User: The target is a general stress protein from Salinicoccus, possibly a single domain: MKPFIRLYKDQDVFQQAVDTLINNDVNRSDIYILSYDYDYTKEIVSKMGINTAGVIEMGVKESIKATLEDKDTTMRKQFQDFGFSEDEAERYATSSNEGETVLIVTNNTDLEKYLD

The starting design is a 93-residue minibinder: MTKEEKKEIKKLKKEIKKLAKEAEKLLKELAKLLKNPNAKDAYRLLNIRLHGHVVNAFYSDDIKHLEKVVKHLKKDIEELKEMIEEEKAENAQ

Predicted structure:
Amino acid sequence: MKPFIRLYKDQDVFQQAVDTLINNDVNRSDIYILSYDYDYTKEIVSKMGINTAGVIEMGVKESIKATLEDKDTTMRKQFQDFGFSEDEAERYATSSNEGETVLIVTNNTDLEKYLD
Amino acid sequence: MTKEEKKEIKKLKKEIKKLAKEAEKLLKELAKLLKNPNAKDAYRLLNIRLHGHVVNAFYSDDIKHLEKVVKHLKKDIEELKEMIEEEKAENAQ
């Protein structure tokens, strides 16, 4: 099943979105943050008890070699592992590399009604 | 959980943070040696991985899991040192 996804330029808007989902009984174990702001990621995971999507399954050597050939390969694989299509994963990997904070929610439907 | 178990967990979490910082330093060094335009992207992505290990440790009270994370970080460091030496040798030719 393809997860729910939103990208945010503003960290406060991201946090408000997570608060809204939690207040509407979305399980914290189904909510993921992906961000290159590592201090913020640690703060949010600690404070709100959600997951980070930033742990890559590939070996370090393999990850480096793949990224040297195609800068988006490793991040694209991360999104594909979540269940996004190849085209979606490419777009989301690009936006993530540009600094947007990614909200991913698995195992839930109809979340649009809670978020703008 | 016993007082001794809490002390061992804290010790392991501190070791994980130390190893992650060492791995980040090696990754920065490797990125400087690479002549590839994507070297910065490799640094950014692997830095997420290293910080992810720290975050995973933050949520764990499982000594076996923490020891496994320590083992994985030590392997990451070995791989980074190996790549640094390979890149230095290639740059010397």

Where do they meet?

Advisor: The binder's second and third helices and a loop cover a largely helical site, including target Tyr38, Val60, Lys61, Ile64 and Leu68. All structures and binding outcomes here are computed, not measured.

User: The first trial mutates binder Leu34 to Arg, Asp41 to Glu and Leu45 to Arg. Leu34 rests on target Leu68, Asp41 meets target Lys71, and Leu45 grazes target Thr67 and Thr74, among others. Would this give a better binder?

Advisor: No, a far worse one is predicted, with no reliable placement on the target. Replacing two leucines with charges may be costly, but the mutations aren't separated.

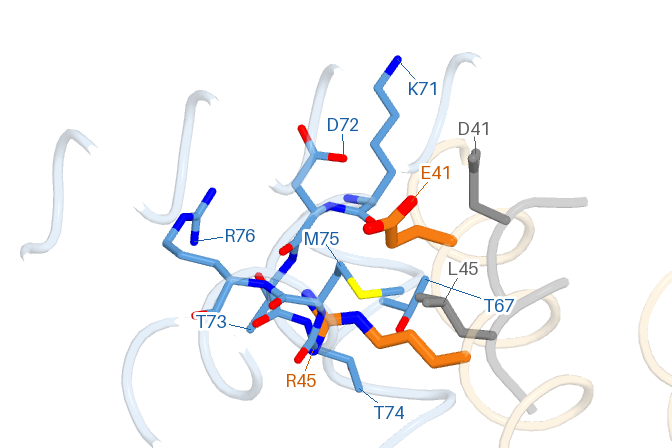
Leu45 to Arg and Asp41 to Glu, overlaid on the earlier pose near target Thr67, Lys71 and Thr74, with old side chains gray, new ones orange and target residues blue. These views use one predicted model apiece and draw its polar contacts as dashes; the text follows the consensus of the predictions, so the two can differ.

User: How would you categorise Leu46 to Glu? The leucine lies against target Val60, Ser63 and Ile64.

Advisor: As roughly affinity-neutral in the prediction, so it isn't kept. Glutamate still contacts target Val60 and Ile64 and hydrogen-bonds to Ser63, perhaps offsetting the lost hydrophobicity.

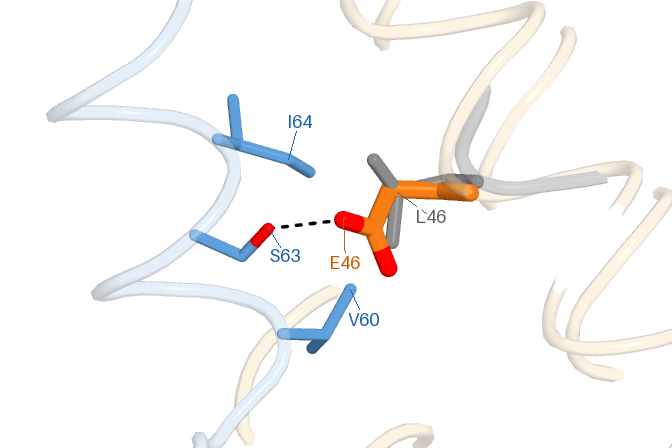
Leu46 to Glu beside target Val60, Ser63 and Ile64.

User: What is expected from Leu34 to Tyr, Arg49 to Lys and Phe58 to His? Leu34 touches target Leu68, Arg49 meets target Val60 and bonds to the Ile56 and Met58 backbone, and Phe58 has no steady partner.

Advisor: Probably diminished binding. Tyr34 adds target Ile64 and His58 stays unengaged, while Lys49 keeps only the Met58 backbone bond. Lysine's smaller hydrogen-bonding capacity may contribute.

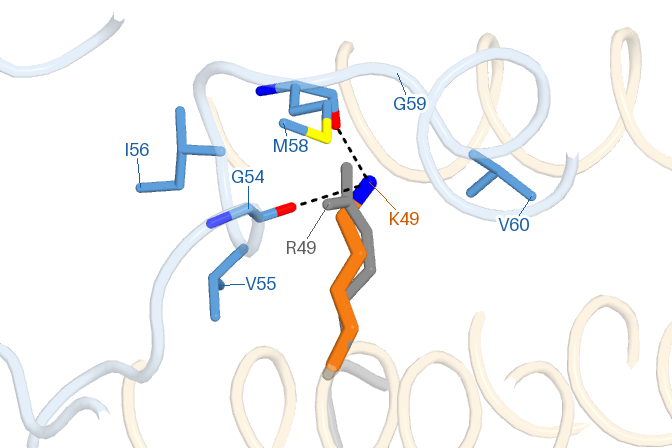
Arg49 to Lys near target Val55, Ile56 and Met58.

User: Are Gly52 to Trp and Glu79 to Tyr favourable? Gly52 brushes target Val55, and Glu79 hydrogen-bonds to the backbone of target Val60 and Lys61.

Advisor: No, they are predicted to be unfavourable. Trp52 reaches target Val45, Asn51 and Ile56, but Tyr79 merely leans on target Lys61. The lost backbone bonds may outweigh the added surface.

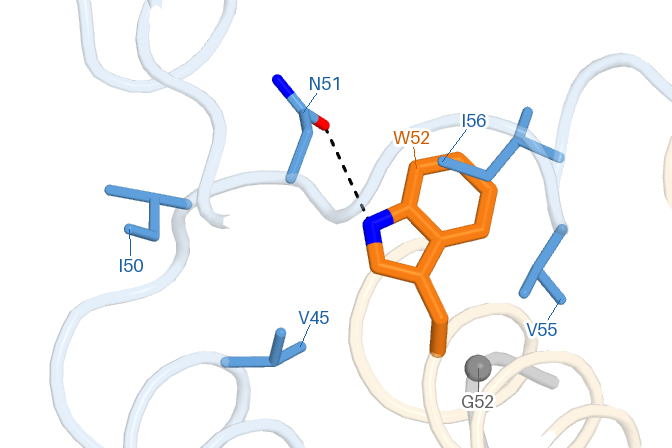
Gly52 to Trp near target Val45, Asn51 and Ile56.

User: Briefly: Glu8 to Lys, Leu46 to Glu and Phe58 to Glu? Only Leu46 has steady contacts, with target Val60, Ser63 and Ile64.

Advisor: They improve predicted binding and become the running best. Glu46 again bonds to target Ser63, and binder Arg44 gains a salt bridge to target Asp39. Both also happen with Glu46 alone, and Lys8 and Glu58 have no steady partners, so contacts leave the gain largely unexplained.

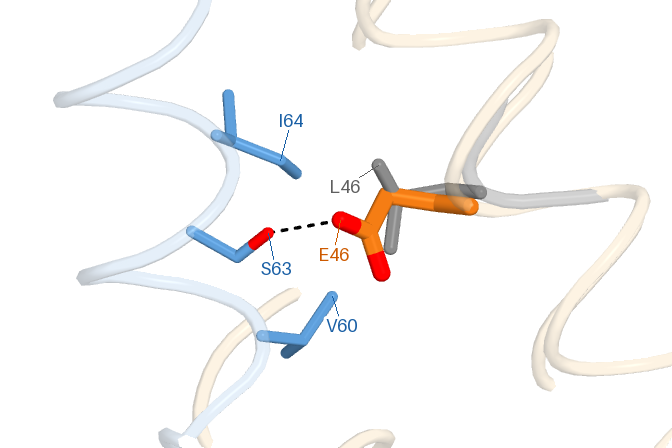
Leu46 to Glu among target Val60, Ser63 and Ile64.

User: Would Glu46 to Leu, His72 to Lys and Met83 to Trp make a better binder? Glu46 bonds to target Ser63, His72 skims target Met58, and Met83 lies against target Lys61 and Ile64.

Advisor: No, a far worse one is predicted, without a dependable pose. Leu46 was tolerated at the start, so suspicion falls on tryptophan's bulk or the added charge.

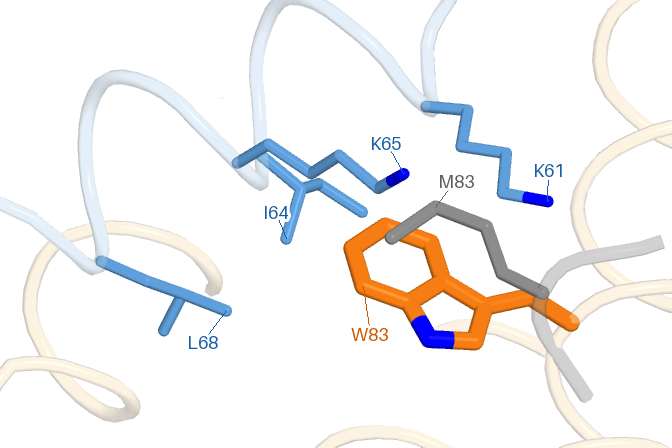
Met83 to Trp near target Lys61 and Ile64.

User: How would you categorise Leu45 to Met with His72 to Asn? Leu45 now grazes target Tyr38, Ser63, Thr67 and Thr74, and His72 skims target Met58.

Advisor: As affinity-enhancing in the prediction, and both join the running best. Met45 settles against target Tyr38 and Thr74, while Asn72 has no steady contact. Methionine's flexible, unbranched chain plausibly reaches further, though its contribution isn't isolated.

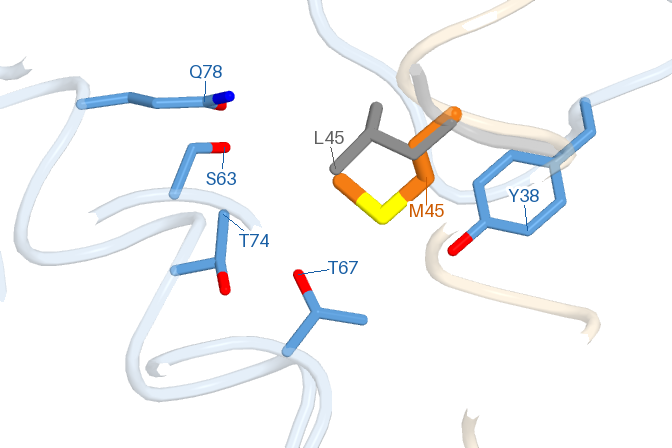
Leu45 to Met near target Tyr38 and Thr74.

User: What is expected from Tyr43 to Asp? The tyrosine has no steady target contact.

Advisor: Probably diminished binding. Aspartate has none either, so the cause may be indirect, such as its poor fit within a helix.

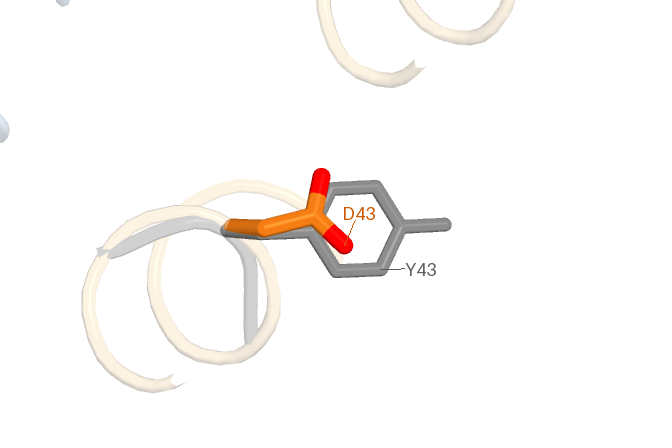
Tyr43 to Asp, with no target residue close enough to draw.

User: Are Arg44 to His, Glu79 to Lys and Leu80 to Met favourable? Arg44 meets target Tyr38 and Asp39, Glu79 bonds to the backbone of target Val60 and Lys61, and Leu80 touches that valine.

Advisor: No, unfavourable by prediction. Met80 keeps its contact, but His44 loses the salt bridge and Lys79 the backbone bonds. Lys79 also puts positive charge beside target Lys61, which likely hurts.

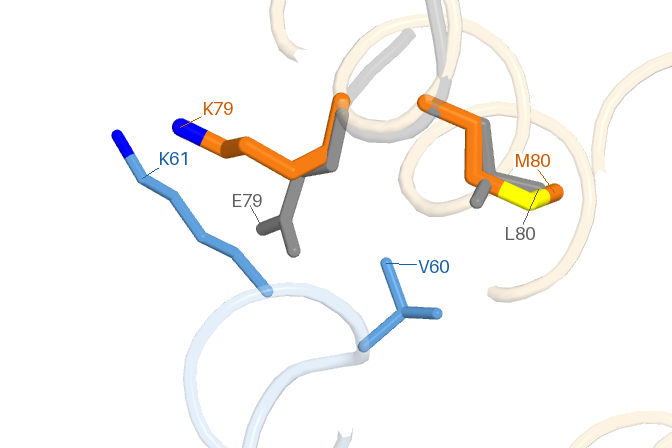
Glu79 to Lys and Leu80 to Met beside target Val60 and Lys61.

User: Briefly: Arg49 to Ser, Glu79 to Gln and Met83 to Gln? Arg49 now only brushes the target around Ala53, Glu79 holds its backbone bonds, and Met83 covers target Lys61 and Ile64.

Advisor: They sharply impair predicted binding. Ser49 makes only faint contacts, Gln79 keeps the bonds, and Gln83 loses target Ile64. Lost charge or hydrophobic contact could be responsible.

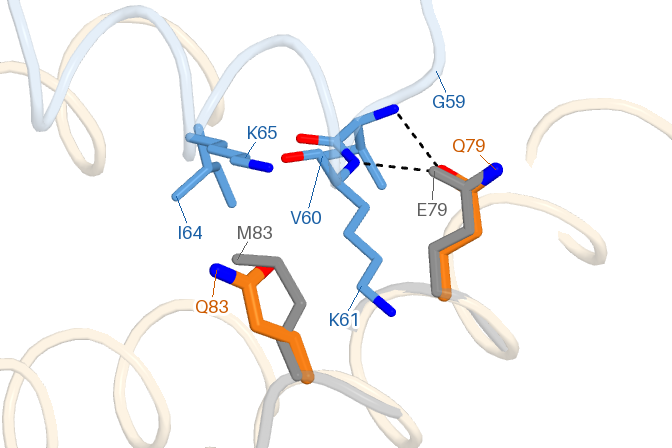
Glu79 to Gln and Met83 to Gln near target Val60, Lys61 and Ile64.

User: Would Lys75 to Ser give a better binder? The lysine lightly touches target Glu57 and Gly59.

Advisor: No, a worse one is predicted. Serine reaches neither, and binder Glu79 slips off target Gly59. Even loose attraction to target Glu57 may count.

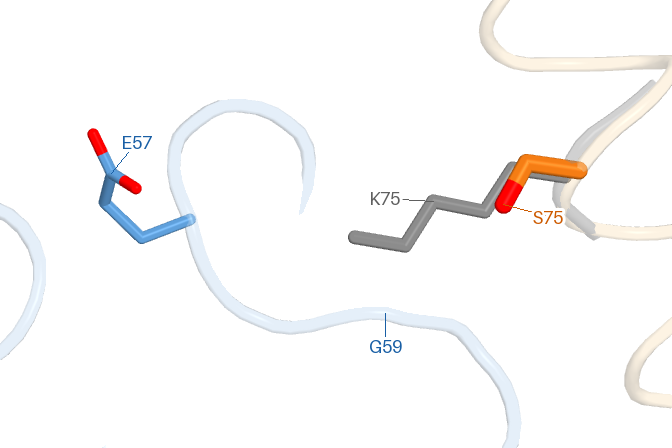
Lys75 to Ser near target Glu57 and Gly59.

User: How would you categorise Arg44 to Tyr, Met45 to Leu and Lys75 to His? Arg44 and Met45 share target Tyr38 and respectively reach target Asp39 and Thr74, while Lys75 brushes target Glu57 and Gly59.

Advisor: As strongly affinity-reducing in the prediction. Tyr44 keeps target Tyr38 but loses the salt bridge, Leu45 makes only glancing contacts, and His75 has no steady ones. These losses probably add up.

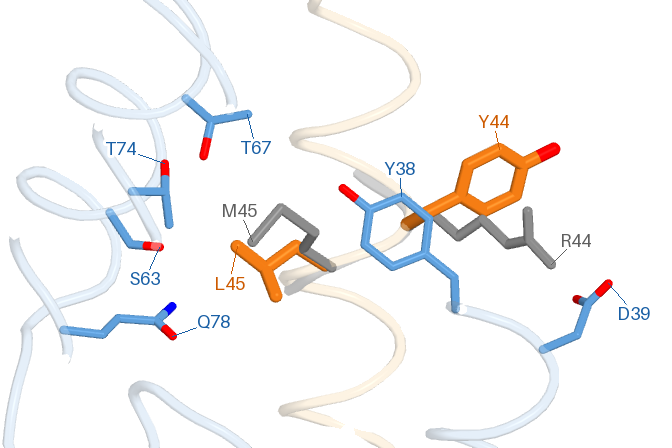
Met45 to Leu and Arg44 to Tyr near target Tyr38, Asp39 and Thr74.

User: What is expected from Asn56 to Tyr? The asparagine touches target Ser29 and bonds to the backbone of target Gly49.

Advisor: Probably greatly diminished binding. Tyrosine only grazes target Asn51, and salt bridges from binder Asp41 and Arg44 vanish. The ring may be too large here, shifting the binder.

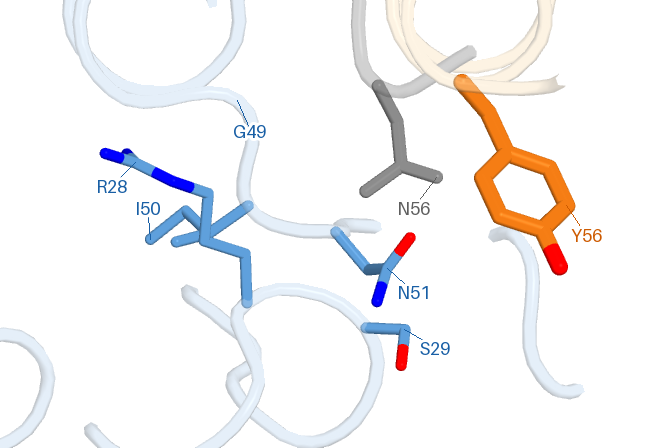
Asn56 to Tyr near target Ser29, Gly49 and Asn51.

User: Is His53 to Leu favourable? The histidine has no steady target contact.

Advisor: Yes, it is predicted to be favourable and joins the running best. Leucine just brushes target Asn51, but binder Asn56 and His65 gain hydrogen bonds to target Ser29. It may help by steadying the helix and positioning these residues.

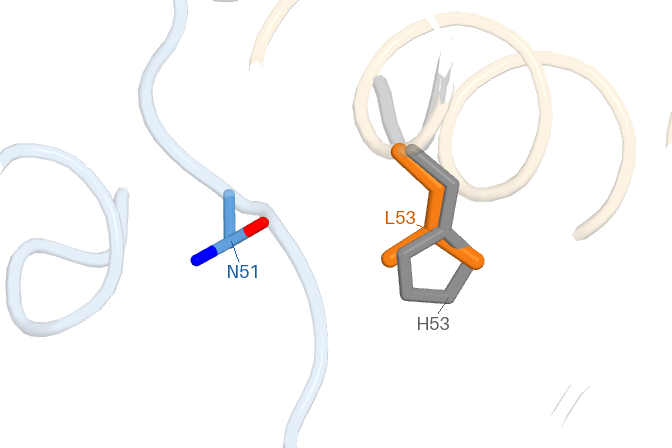
His53 to Leu beside target Asn51.

User: Briefly: Glu79 to Val? The glutamate contacts target Gly59, Val60 and Lys61, bonding to the backbone of the latter two.

Advisor: It impairs predicted binding. Valine stays close but its side chain cannot hydrogen-bond, and binder Leu80 and Glu82 lose their partners. Glutamate likely anchors this region.

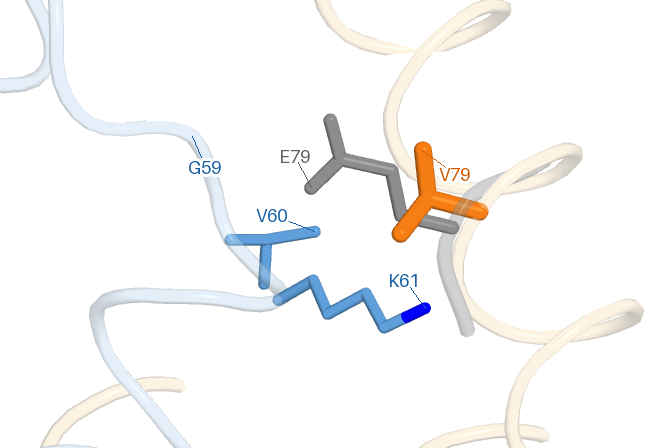
Glu79 to Val beside target Gly59, Val60 and Lys61.

User: Would Arg49 to Val make a better binder? Arginine now rests on target Ala53.

Advisor: No, a worse one is predicted. Valine retains target Ala53 and adds Thr52, so contacts don't explain it. Arginine's length, charge or stronger helix preference may matter.

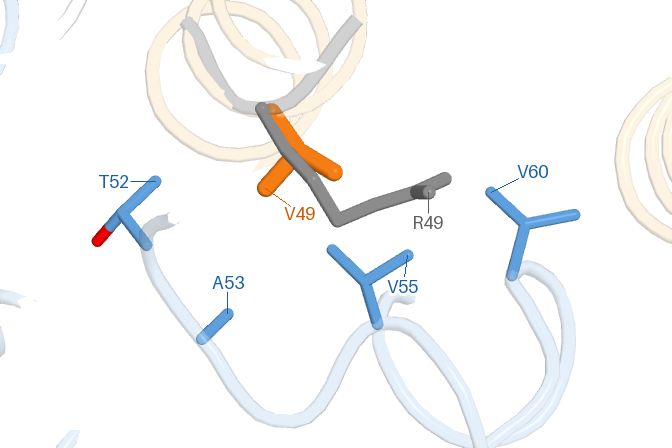
Arg49 to Val near target Thr52 and Ala53.

User: How would you categorise Asn38 to Tyr, Val55 to Leu and Tyr59 to Leu? Asn38 bonds to the backbone of target Thr67 and Leu68, Val55 meets target Ser46 and Gly49, and Tyr59 meets target Arg28 and Gly49.

Advisor: As strongly affinity-reducing in the prediction. Leu55 keeps its partners, but Tyr38 on the binder loses the backbone bonds and Leu59 loses target Gly49. Bonds to target Ser29 disappear too, suggesting that both ends of the interface loosen.

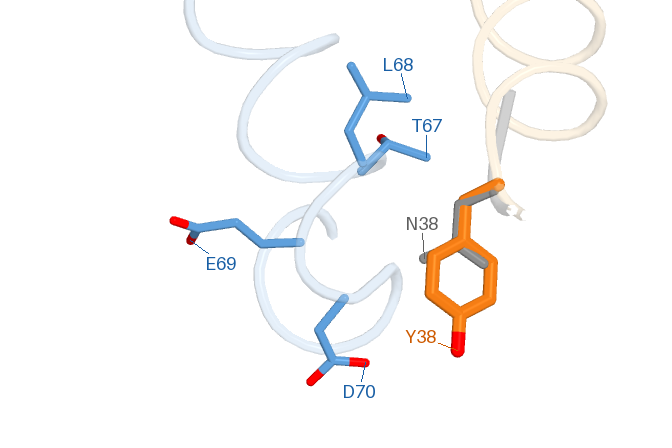
Asn38 to Tyr near target Thr67, Leu68 and Glu69.

User: Which design is best overall?

Advisor: The one carrying Glu8 to Lys, Leu45 to Met, Leu46 to Glu, His53 to Leu, Phe58 to Glu and His72 to Asn. It is predicted to bind far better than the start, with a confidently modelled interface.

Its sequence is: MTKEEKKKIKKLKKEIKKLAKEAEKLLKELAKLLKNPNAKDAYRMENIRLHGLVVNAEYSDDIKHLEKVVKNLKKDIEELKEMIEEEKAENAQ

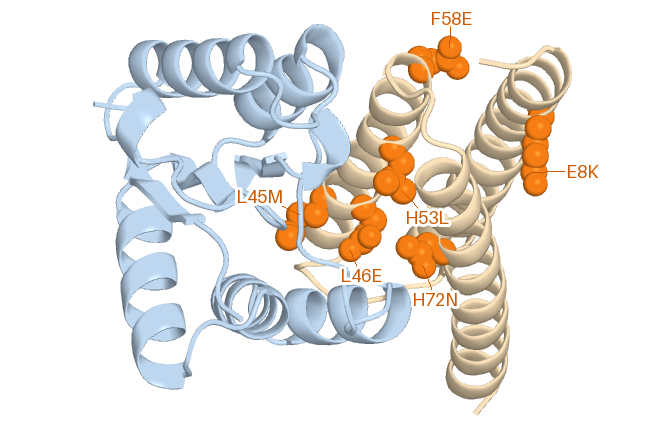
The final complex, with the target pale blue, the binder pale orange and side chains that differ from the start as orange spheres.

User: What does this target want from a binder?

Advisor: The predictions favor compact polar groups that reach its backbone: binder Glu79 at target Val60 and Lys61, Asn56 at target Gly49 and Ser29, and probably Asn38 at target Thr67 and Leu68. Binder Leu34, Met45, Leu80 and Met83 supply hydrophobic contact with target Leu68, Tyr38, Val60 and Ile64, respectively.

Charges are complementary: binder Asp41 meets target Lys71, Arg44 meets target Asp39, and Glu82 and Glu86 meet target Lys61. Binder position 46 accepts leucine or glutamate. Despite sparse contacts, binder Tyr43, Arg49, Leu53 and Lys75 are also favored.

The predictions argue against a bulky ring at binder position 56, valine at 49 or 79, and stripping the charge from 75. Replacing Arg44 or Met83 also looks risky, though that evidence comes only from combined mutations.